Nanobody design against an Armatimonadota anti-sigma factor antagonist

The starting design was a 113-residue nanobody with no reliable placement on its target, an anti-sigma factor antagonist from Armatimonadota (possibly just one domain of it). All structures and outcomes here were computed, and none was tested experimentally.

Target: MTLKTRKIDEVMIVGVPGPNLDISSSDAFKIAMAPILASDRKVVLDLGDVEFMDSSALGSFLTCLRQLNAAGGDMKLCRMRKTIRNLFELVRMHRVFEILDTADEAAASFR

Starting nanobody: QVQLVESGGGLVQPGRSLRLSCAASGYDVDDYAKAWYRQAPGKQRELVASILVLGKTNYADSVKGRFTISRDNGKNTVYLQMNSLKPEDTAVYYCNVRLRNYWGQGTQVTVSS

Predicted starting complex, target first:
């Protein structure tokens, strides 16, 4: 899995490839995220291309957040499609992540 | 039905303080992050501060150290304490329920001599 990365100021913006992030791809996602989590403390996942997620994908996001928090960093989400937003609300994941409309807004929320 | 009512705006001199309030009512509003936005004439609306359900806060660089977002124990009212106000803070301030995108009507803050 190839993640499209760019920086806005000191914030790493990570484009998650779609359309599906599920059990078939969640291990590849975690492997691709590992070097980013090792090198950056301020991370934004851009979910604009993601149309479907399952419980394995949600678990992967929590794992990444916990790892960043342990290093004094944070992970925020942006460009979430309505279907994914509904899933997050259903399982109350919206209580855990800051979710913003755009990558620029998410990067600004870090300072 | 969700309602957000901002109050506490006004005209103040530079260096003074104001406290904005946003009273939120309606089903399930306390289960979402809340935010303050502002819009000056001729500018785009910008995020000022946010507070997550679990209490984590975030601030725009332009207000960090001067503004504080908080909420009451019932989580129905969100506050923005604005200290050391500058003319650049002049705007209409809006309360927002994140994700569901409910907005208040706004309250005017004017900072001038």
């Amino acid at each position: 899995m190839t993640l499209k990365t760019r920086k806005i100021d000191e914030v790493m913006i990570v484009g998650v490839p779609g359309p599906n992030l599920d059990i078939s791809s969640s291990d590849a996602f975690k492997i691709a995220m590992a070097p980013i989590l090792a090198s950056d403390r301020k991370v934004v996942l851009d979910l604009g291309d993601v149309e479907f997620m399952d419980s394995s994908a949600l678990g992967s996001f929590l794992t990444c957040l916990r790892q960043l928090n342990a290093a004094g960093g944070d992970m925020k989400l942006c460009r979430m499609r309505k279907t994914i937003r509904n899933l997050f609300e259903l399982v109350r994941m919206h209580r855990v992540f800051e979710i913003l409309d755009t990558a620029d807004e998410a990067a600004a929320s870090f300072r | 039905q969700v309602q957000l009512v901002e109050s506490g705006g006004g005209l103040v001199q530079p260096g003074r303080s104001l406290r904005l309030s946003c009273a939120a009512s309606g089903y399930d509003v306390d289960d979402y992050a809340k935010a303050w936005y502002r819009q000056a004439p001729g500018k785009q609306r910008e995020l000022v501060a946010s507070i997550l359900v679990l209490g984590k806060t975030n601030y725009a660089d332009s207000v960090k150290g001067r503004f504080t977002i908080s909420r009451d124990n019932g989580k129905n009212t969100v506050y923005l304490q604005m200290n050391s106000l500058k003319p650049e803070d002049t705007a209409v301030y809006y309360c927002n329920v994140r994700l569901r995108n409910y907005w208040g009507q706004g309250t005017q803050v004017t900072v001038s001599s």

Numbering runs sequentially along each chain, without an antibody scheme. Each candidate was made from the baseline, meaning the best design up to that point, and compared with it.

1. The binder bearing L99F was predicted to engage the target about as tightly as the baseline did. This CDR3 swap exchanged one hydrophobic side chain for a larger, aromatic one. Neither version docked convincingly, so there were no contacts to interpret, and the baseline stayed.

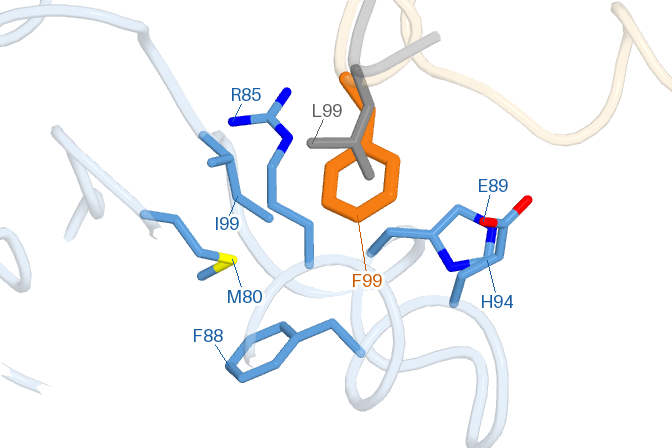
L99F near target M80, R85, F88, E89, H94 and I99, with the old side chain gray, the new one orange and target residues blue. Each close-up shows one of several predicted models, with close polar atoms joined by dashes; the description keeps to bonds found in a majority of the models.

2. With S50D and L52R included, the binder was predicted to outbind the baseline. It now had a defined position, in which CDR2's R52 formed salt bridges with target D74, on a strand, and E98, in a loop. There were possible costs, since binder D50 sat near that same E98 and R52 near the target's positive K76. Arginine pairing with two acids was a plausible source of the gain, but the swaps were not separated. Both entered the baseline.

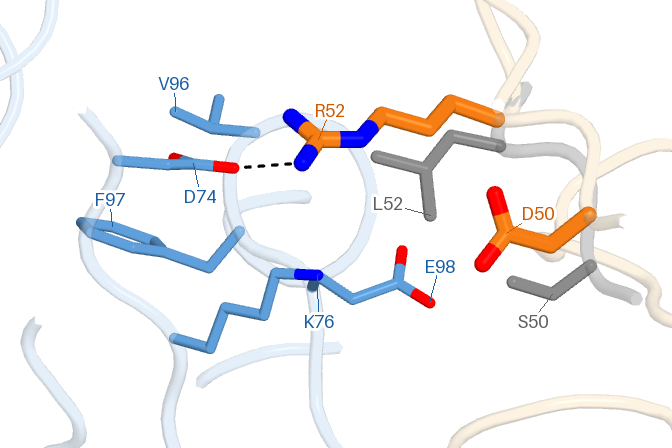
L52R and S50D near target D74, K76, V96, F97 and E98.

3. Modelled engagement by the R98T variant waned sharply. In CDR3, binder R98 had made a salt bridge with target E98 and rested against target L100. Threonine is short and uncharged, so it probably could do neither job. The docking became uncertain again, and the swap was dropped.

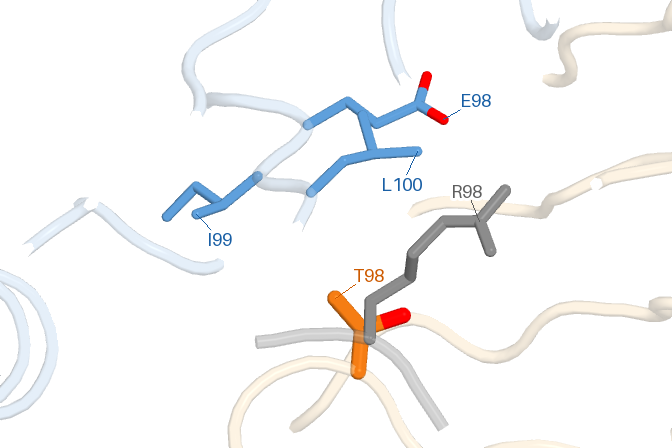
R98T near target E98, I99 and L100.

4. The predicted effect of Y32Q on binding was a large reduction. Binder Y32, in CDR1, had hydrogen-bonded to target E89 and leaned on target H94, both helical residues. Glutamine can hydrogen-bond too, but lacks the ring, which suggested that tyrosine's shape and reach mattered. The candidate had no dependable placement and was set aside.

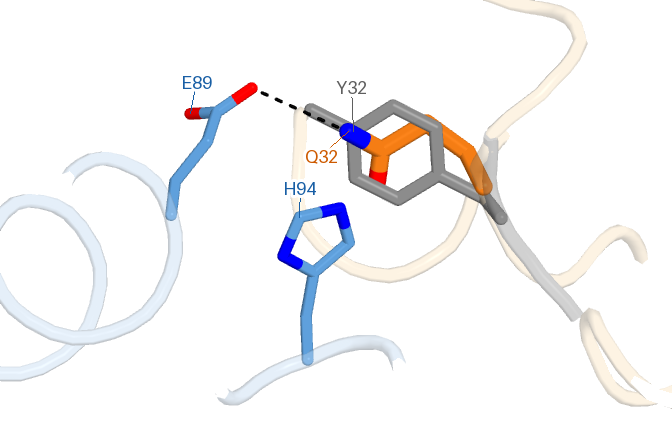
Y32Q near target E89 and H94.

5. By the prediction, A33N strengthened binding greatly. The CDR1 alanine had made no consistent contact, whereas N33 hydrogen-bonded to the backbone of target H94 and F97 and also to target E98. An asparagine amide both donates and accepts hydrogen bonds, which likely suited this exposed stretch where a helix gives way to a loop. Elsewhere, binder R52 lost its salt bridge to target E98 but gained a hydrogen bond to the backbone of target V96, and binder N101 gained one to target D101. A33N joined S50D and L52R in the baseline.

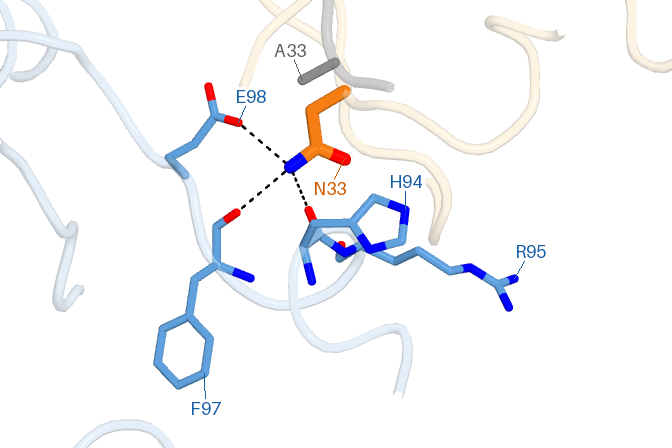
A33N near target H94, R95, F97 and E98.

6. The binder bearing L54V and L99W was expected to hold the target about as tightly as the baseline did. In CDR2, L54 had only grazed target R95 and V96, while V54 sat against both. W99 kept leucine's contacts with target R85, E89, H94 and I99, reached M80 and F88 as well, and added hydrogen bonds to E89 and, through its own backbone, R85. However, binder R98 lost touch with target L100, and binder N101 lost its hydrogen bond to target D101. Gains and losses may have cancelled, and neither swap was kept.

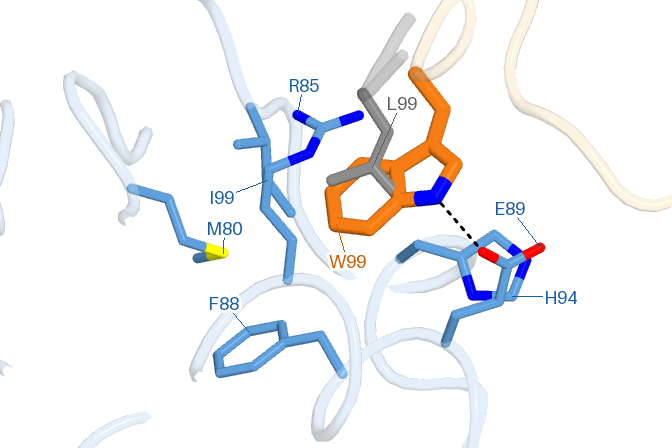
L99W near target M80, R85, F88, E89, H94 and I99.

7. With R52W included, the binder was predicted to fall far behind the baseline. Tryptophan lay against target F97 and E98, but arginine's salt bridge to target D74 and hydrogen bond to the V96 backbone were gone. Target R95 also gained contact with binder L54 and lost its packing with binder D31. Aromatic bulk was apparently a poor substitute for charge and hydrogen bonding here, so R52 stayed.

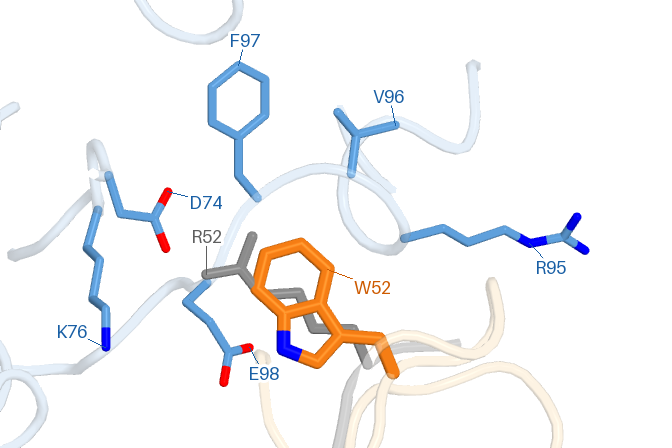
R52W near target D74, K76, R95, V96, F97 and E98.

8. Predicted engagement by the variant with D31Y and K56H fell steeply. CDR1's D31 had formed salt bridges with target R92 and R95 and hydrogen bonds with H94, while CDR2's K56 had paired with target D74. Tyrosine and the mostly neutral histidine gave up both matched charges, and no trustworthy complex emerged. Either swap could have been responsible, and both were discarded.

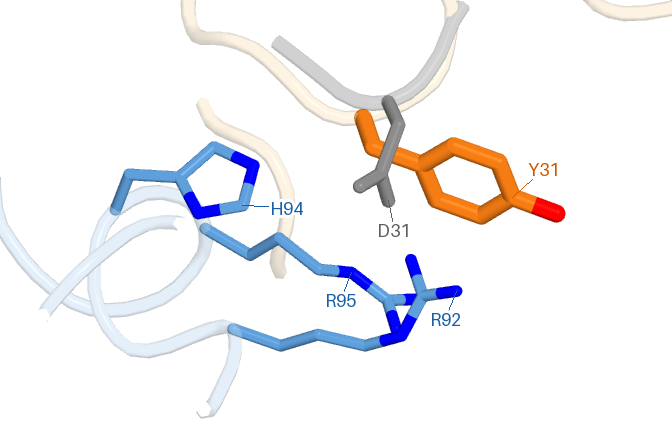
D31Y laid onto the earlier design's pose, near target R92, H94 and R95.

9. The computed effect of N33G with L54I was a large reduction in binding. Glycine made no lasting contact where asparagine had bonded to target H94, F97 and E98, and I54 touched target V96. Binder R52 regained its salt bridge to target E98 and framework D61 made a backbone hydrogen bond with target R111, while binder R98 came off target L100. Given candidate 5, losing the amide was the likelier cause. The baseline stood.

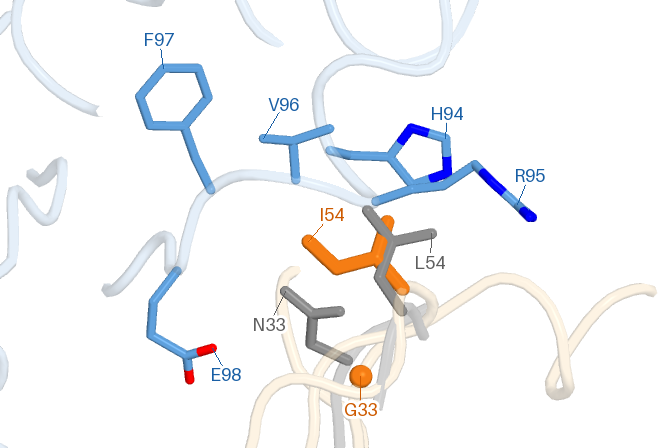
N33G and L54I near target H94, R95, V96, F97 and E98.

10. In the model, N33S with N58L weakened binding severely. Serine is polar, but its short side chain probably could not span asparagine's three partners. Binder N58, in CDR2, had only brushed target S109, so less seemed at stake there, though its effect was not isolated. The candidate did not settle on the target and was dropped.

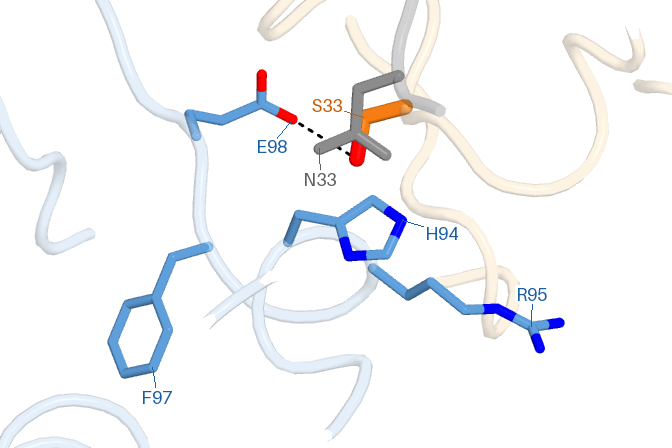
N33S near target H94, R95, F97 and E98.

11. The binder bearing Y32K and N33S was predicted to engage far less tightly than the baseline did. Lysine might have paired with target E89, but no reliable arrangement appeared. The swaps removed both the ring lying against target E89 and H94 and the neighboring amide, much of CDR1's contact surface. Neither was carried forward.

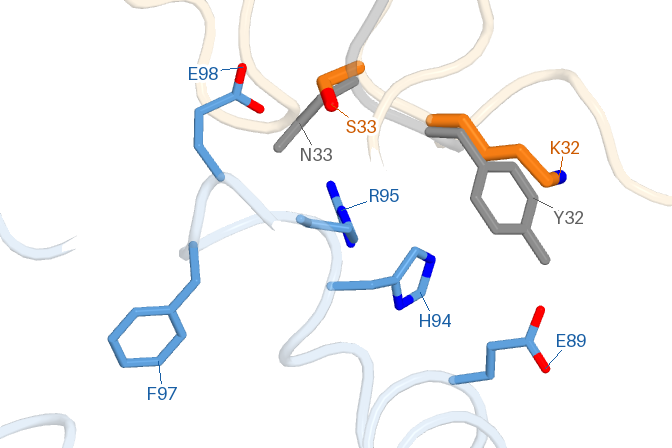
Y32K and N33S laid onto the earlier design's pose, near target E89, H94, R95, F97 and E98.

12. With D50N and R52D included, the binder was expected to underperform the baseline by a wide margin. D50N removed a negative charge near target E98, but R52D put one where arginine had met target D74 and E98. Repulsion plausibly explained the loss of a defined fit, and it could have masked any benefit from N50. The baseline was unchanged.

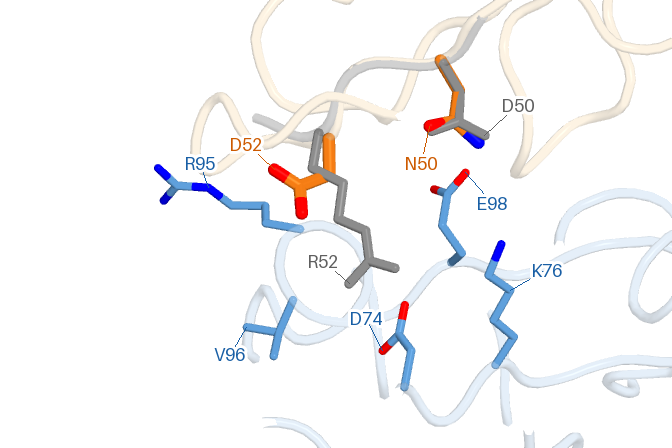
R52D and D50N laid onto the earlier design's pose, near target D74, K76, R95, V96 and E98.

13. Modelled engagement by the variant with R98W and R100K dropped heavily. Tryptophan could not replace binder R98's salt bridge to target E98. Binder R100 had paired with target E89 while lying against the like-charged target R85, and lysine kept the charge but not arginine's flat, multi-donor tip. The placement became unreliable, which position 98 alone might explain, as in candidate 3. Both arginines stayed.

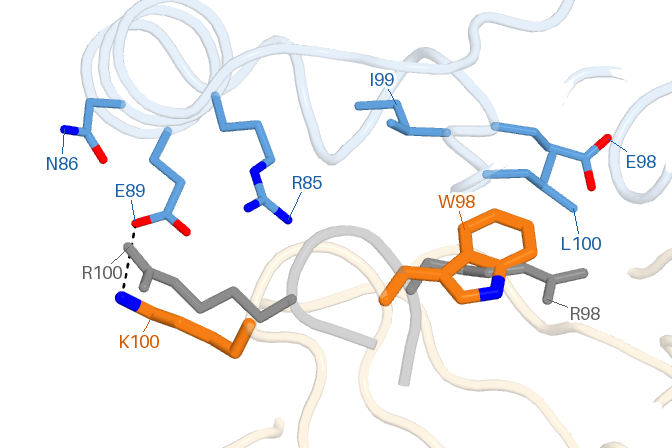
R98W and R100K near target R85, N86, E89, E98, I99 and L100.

14. The predicted effect of N33S with R52L was a steep reduction in binding. Together, binder N33 and R52 had hydrogen-bonded to the target backbone at H94, V96 and F97. Leucine has no side-chain donor or charge, and serine has little reach, which probably explained why the binder found no clear seat. The pair was rejected.

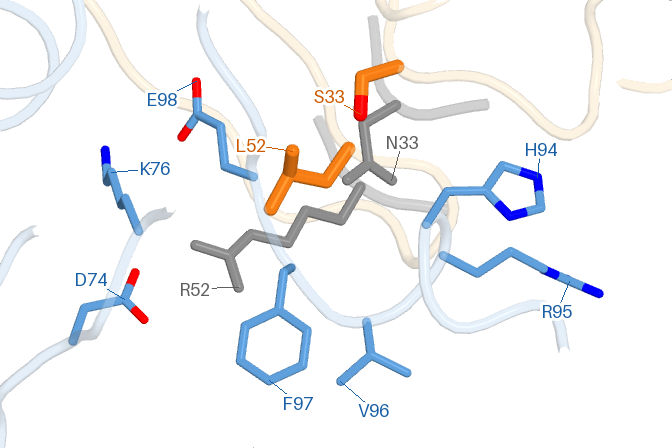
R52L and N33S near target D74, K76, H94, R95, V96, F97 and E98.

15. By the prediction, L54F with R100Y weakened binding greatly. Tyrosine removed the like-charge pairing with target R85, but also the charge needed for the salt bridge to target E89. Phenylalanine added bulk where leucine had only skimmed target R95 and V96. With no credible complex to inspect, the cause stayed open, and neither swap was kept.

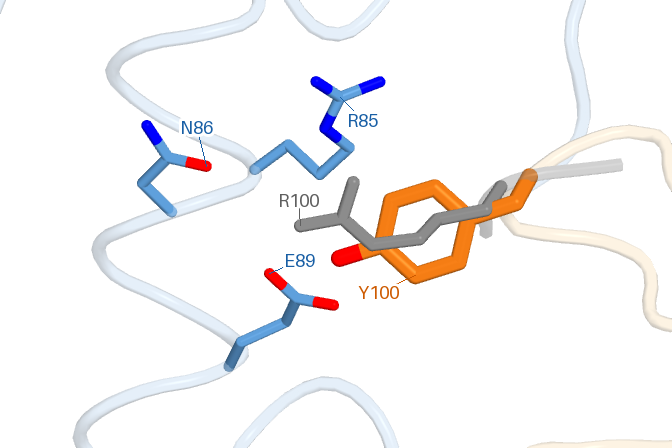
R100Y laid onto the earlier design's pose, near target R85, N86 and E89.

16. The binder bearing R98M and N101Q was expected to engage much less tightly than the baseline did. Methionine has length for packing but no charge for target E98, and glutamine lengthened the CDR3 side chain that had hydrogen-bonded to target D101. The docking was again doubtful, as with the other uncharged residues at binder position 98. The baseline held.

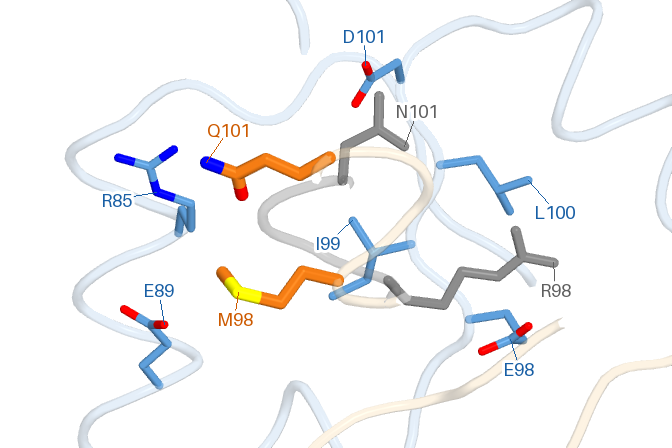
R98M and N101Q laid onto the earlier design's pose, near target R85, E89, E98, I99, L100 and D101.

17. With N33P and R52L included, the binder was predicted to trail the baseline badly. Proline offers none of asparagine's side-chain hydrogen bonds and may have distorted CDR1, while leucine could not pair with target D74. No well-defined complex formed, and both swaps were dropped.

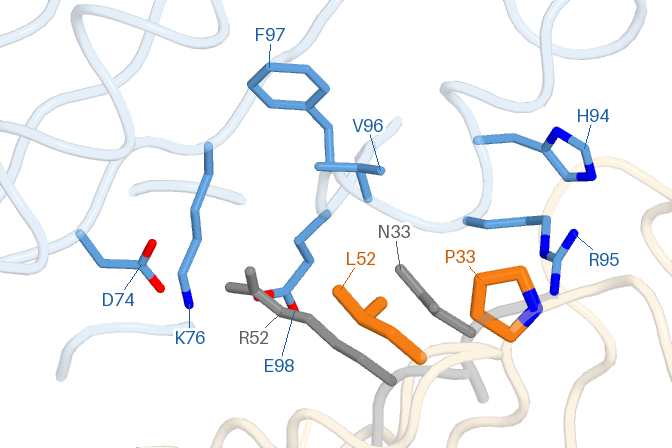
R52L and N33P near target D74, K76, H94, R95, V96, F97 and E98.

18. Computed engagement by the variant with R52L and L99Y waned sharply. Tyrosine replaced the leucine lying against target R85, E89, H94 and I99, and the binder lost its definite position. Since the larger tryptophan had fitted there in candidate 6, losing R52 was the likelier cause. The baseline stayed.

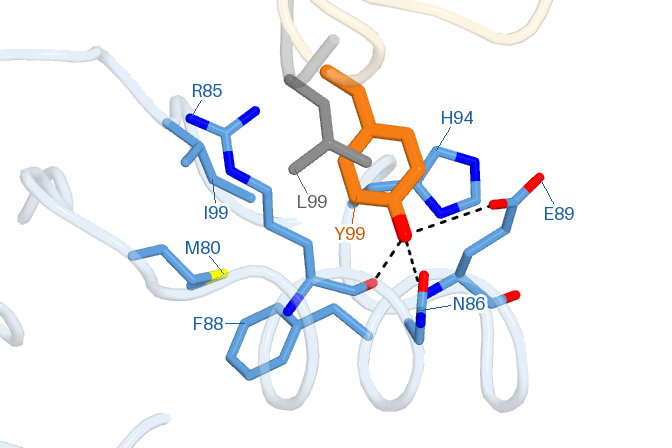
L99Y near target M80, R85, N86, F88, E89, H94 and I99.

The best design overall was candidate 5, carrying A33N, S50D and L52R. It was predicted to bind far better than the start, with a confidently modelled interface.

Final nanobody: QVQLVESGGGLVQPGRSLRLSCAASGYDVDDYNKAWYRQAPGKQRELVADIRVLGKTNYADSVKGRFTISRDNGKNTVYLQMNSLKPEDTAVYYCNVRLRNYWGQGTQVTVSS

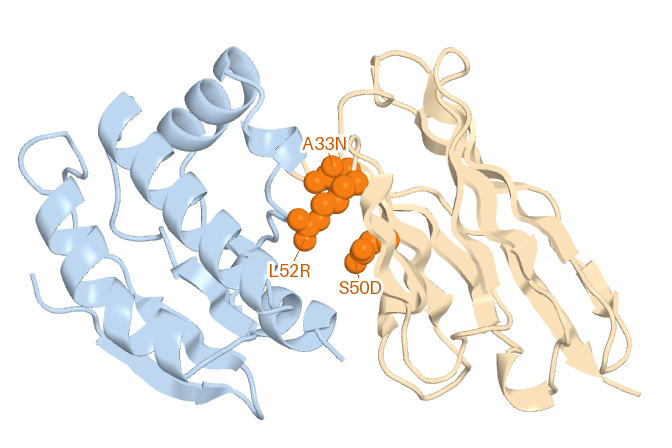
The final complex, with the target pale blue, the binder pale orange and side chains that differ from the start as orange spheres.

For this target, the predictions favored polar side chains matched to its charges and exposed backbone. Single swaps gave the clearest support to four binder positions: asparagine at 33 for target H94, F97 and E98, arginine at 52 for target D74 and the V96 backbone, arginine at 98 for target E98, and tyrosine at 32 for target E89 and H94. Binder D31, K56, R100 and N101 also had suitable partners (target R92 and R95, D74, E89 and D101, respectively), but were only changed alongside other residues. Binder position 99 sat well with leucine and, alongside valine at 54, accepted tryptophan without net gain, while the value of D50 was never isolated. The predictions argued against shrinking N33, removing the ring at 32, or trading the positive charge at 52 or 98 for hydrophobic bulk.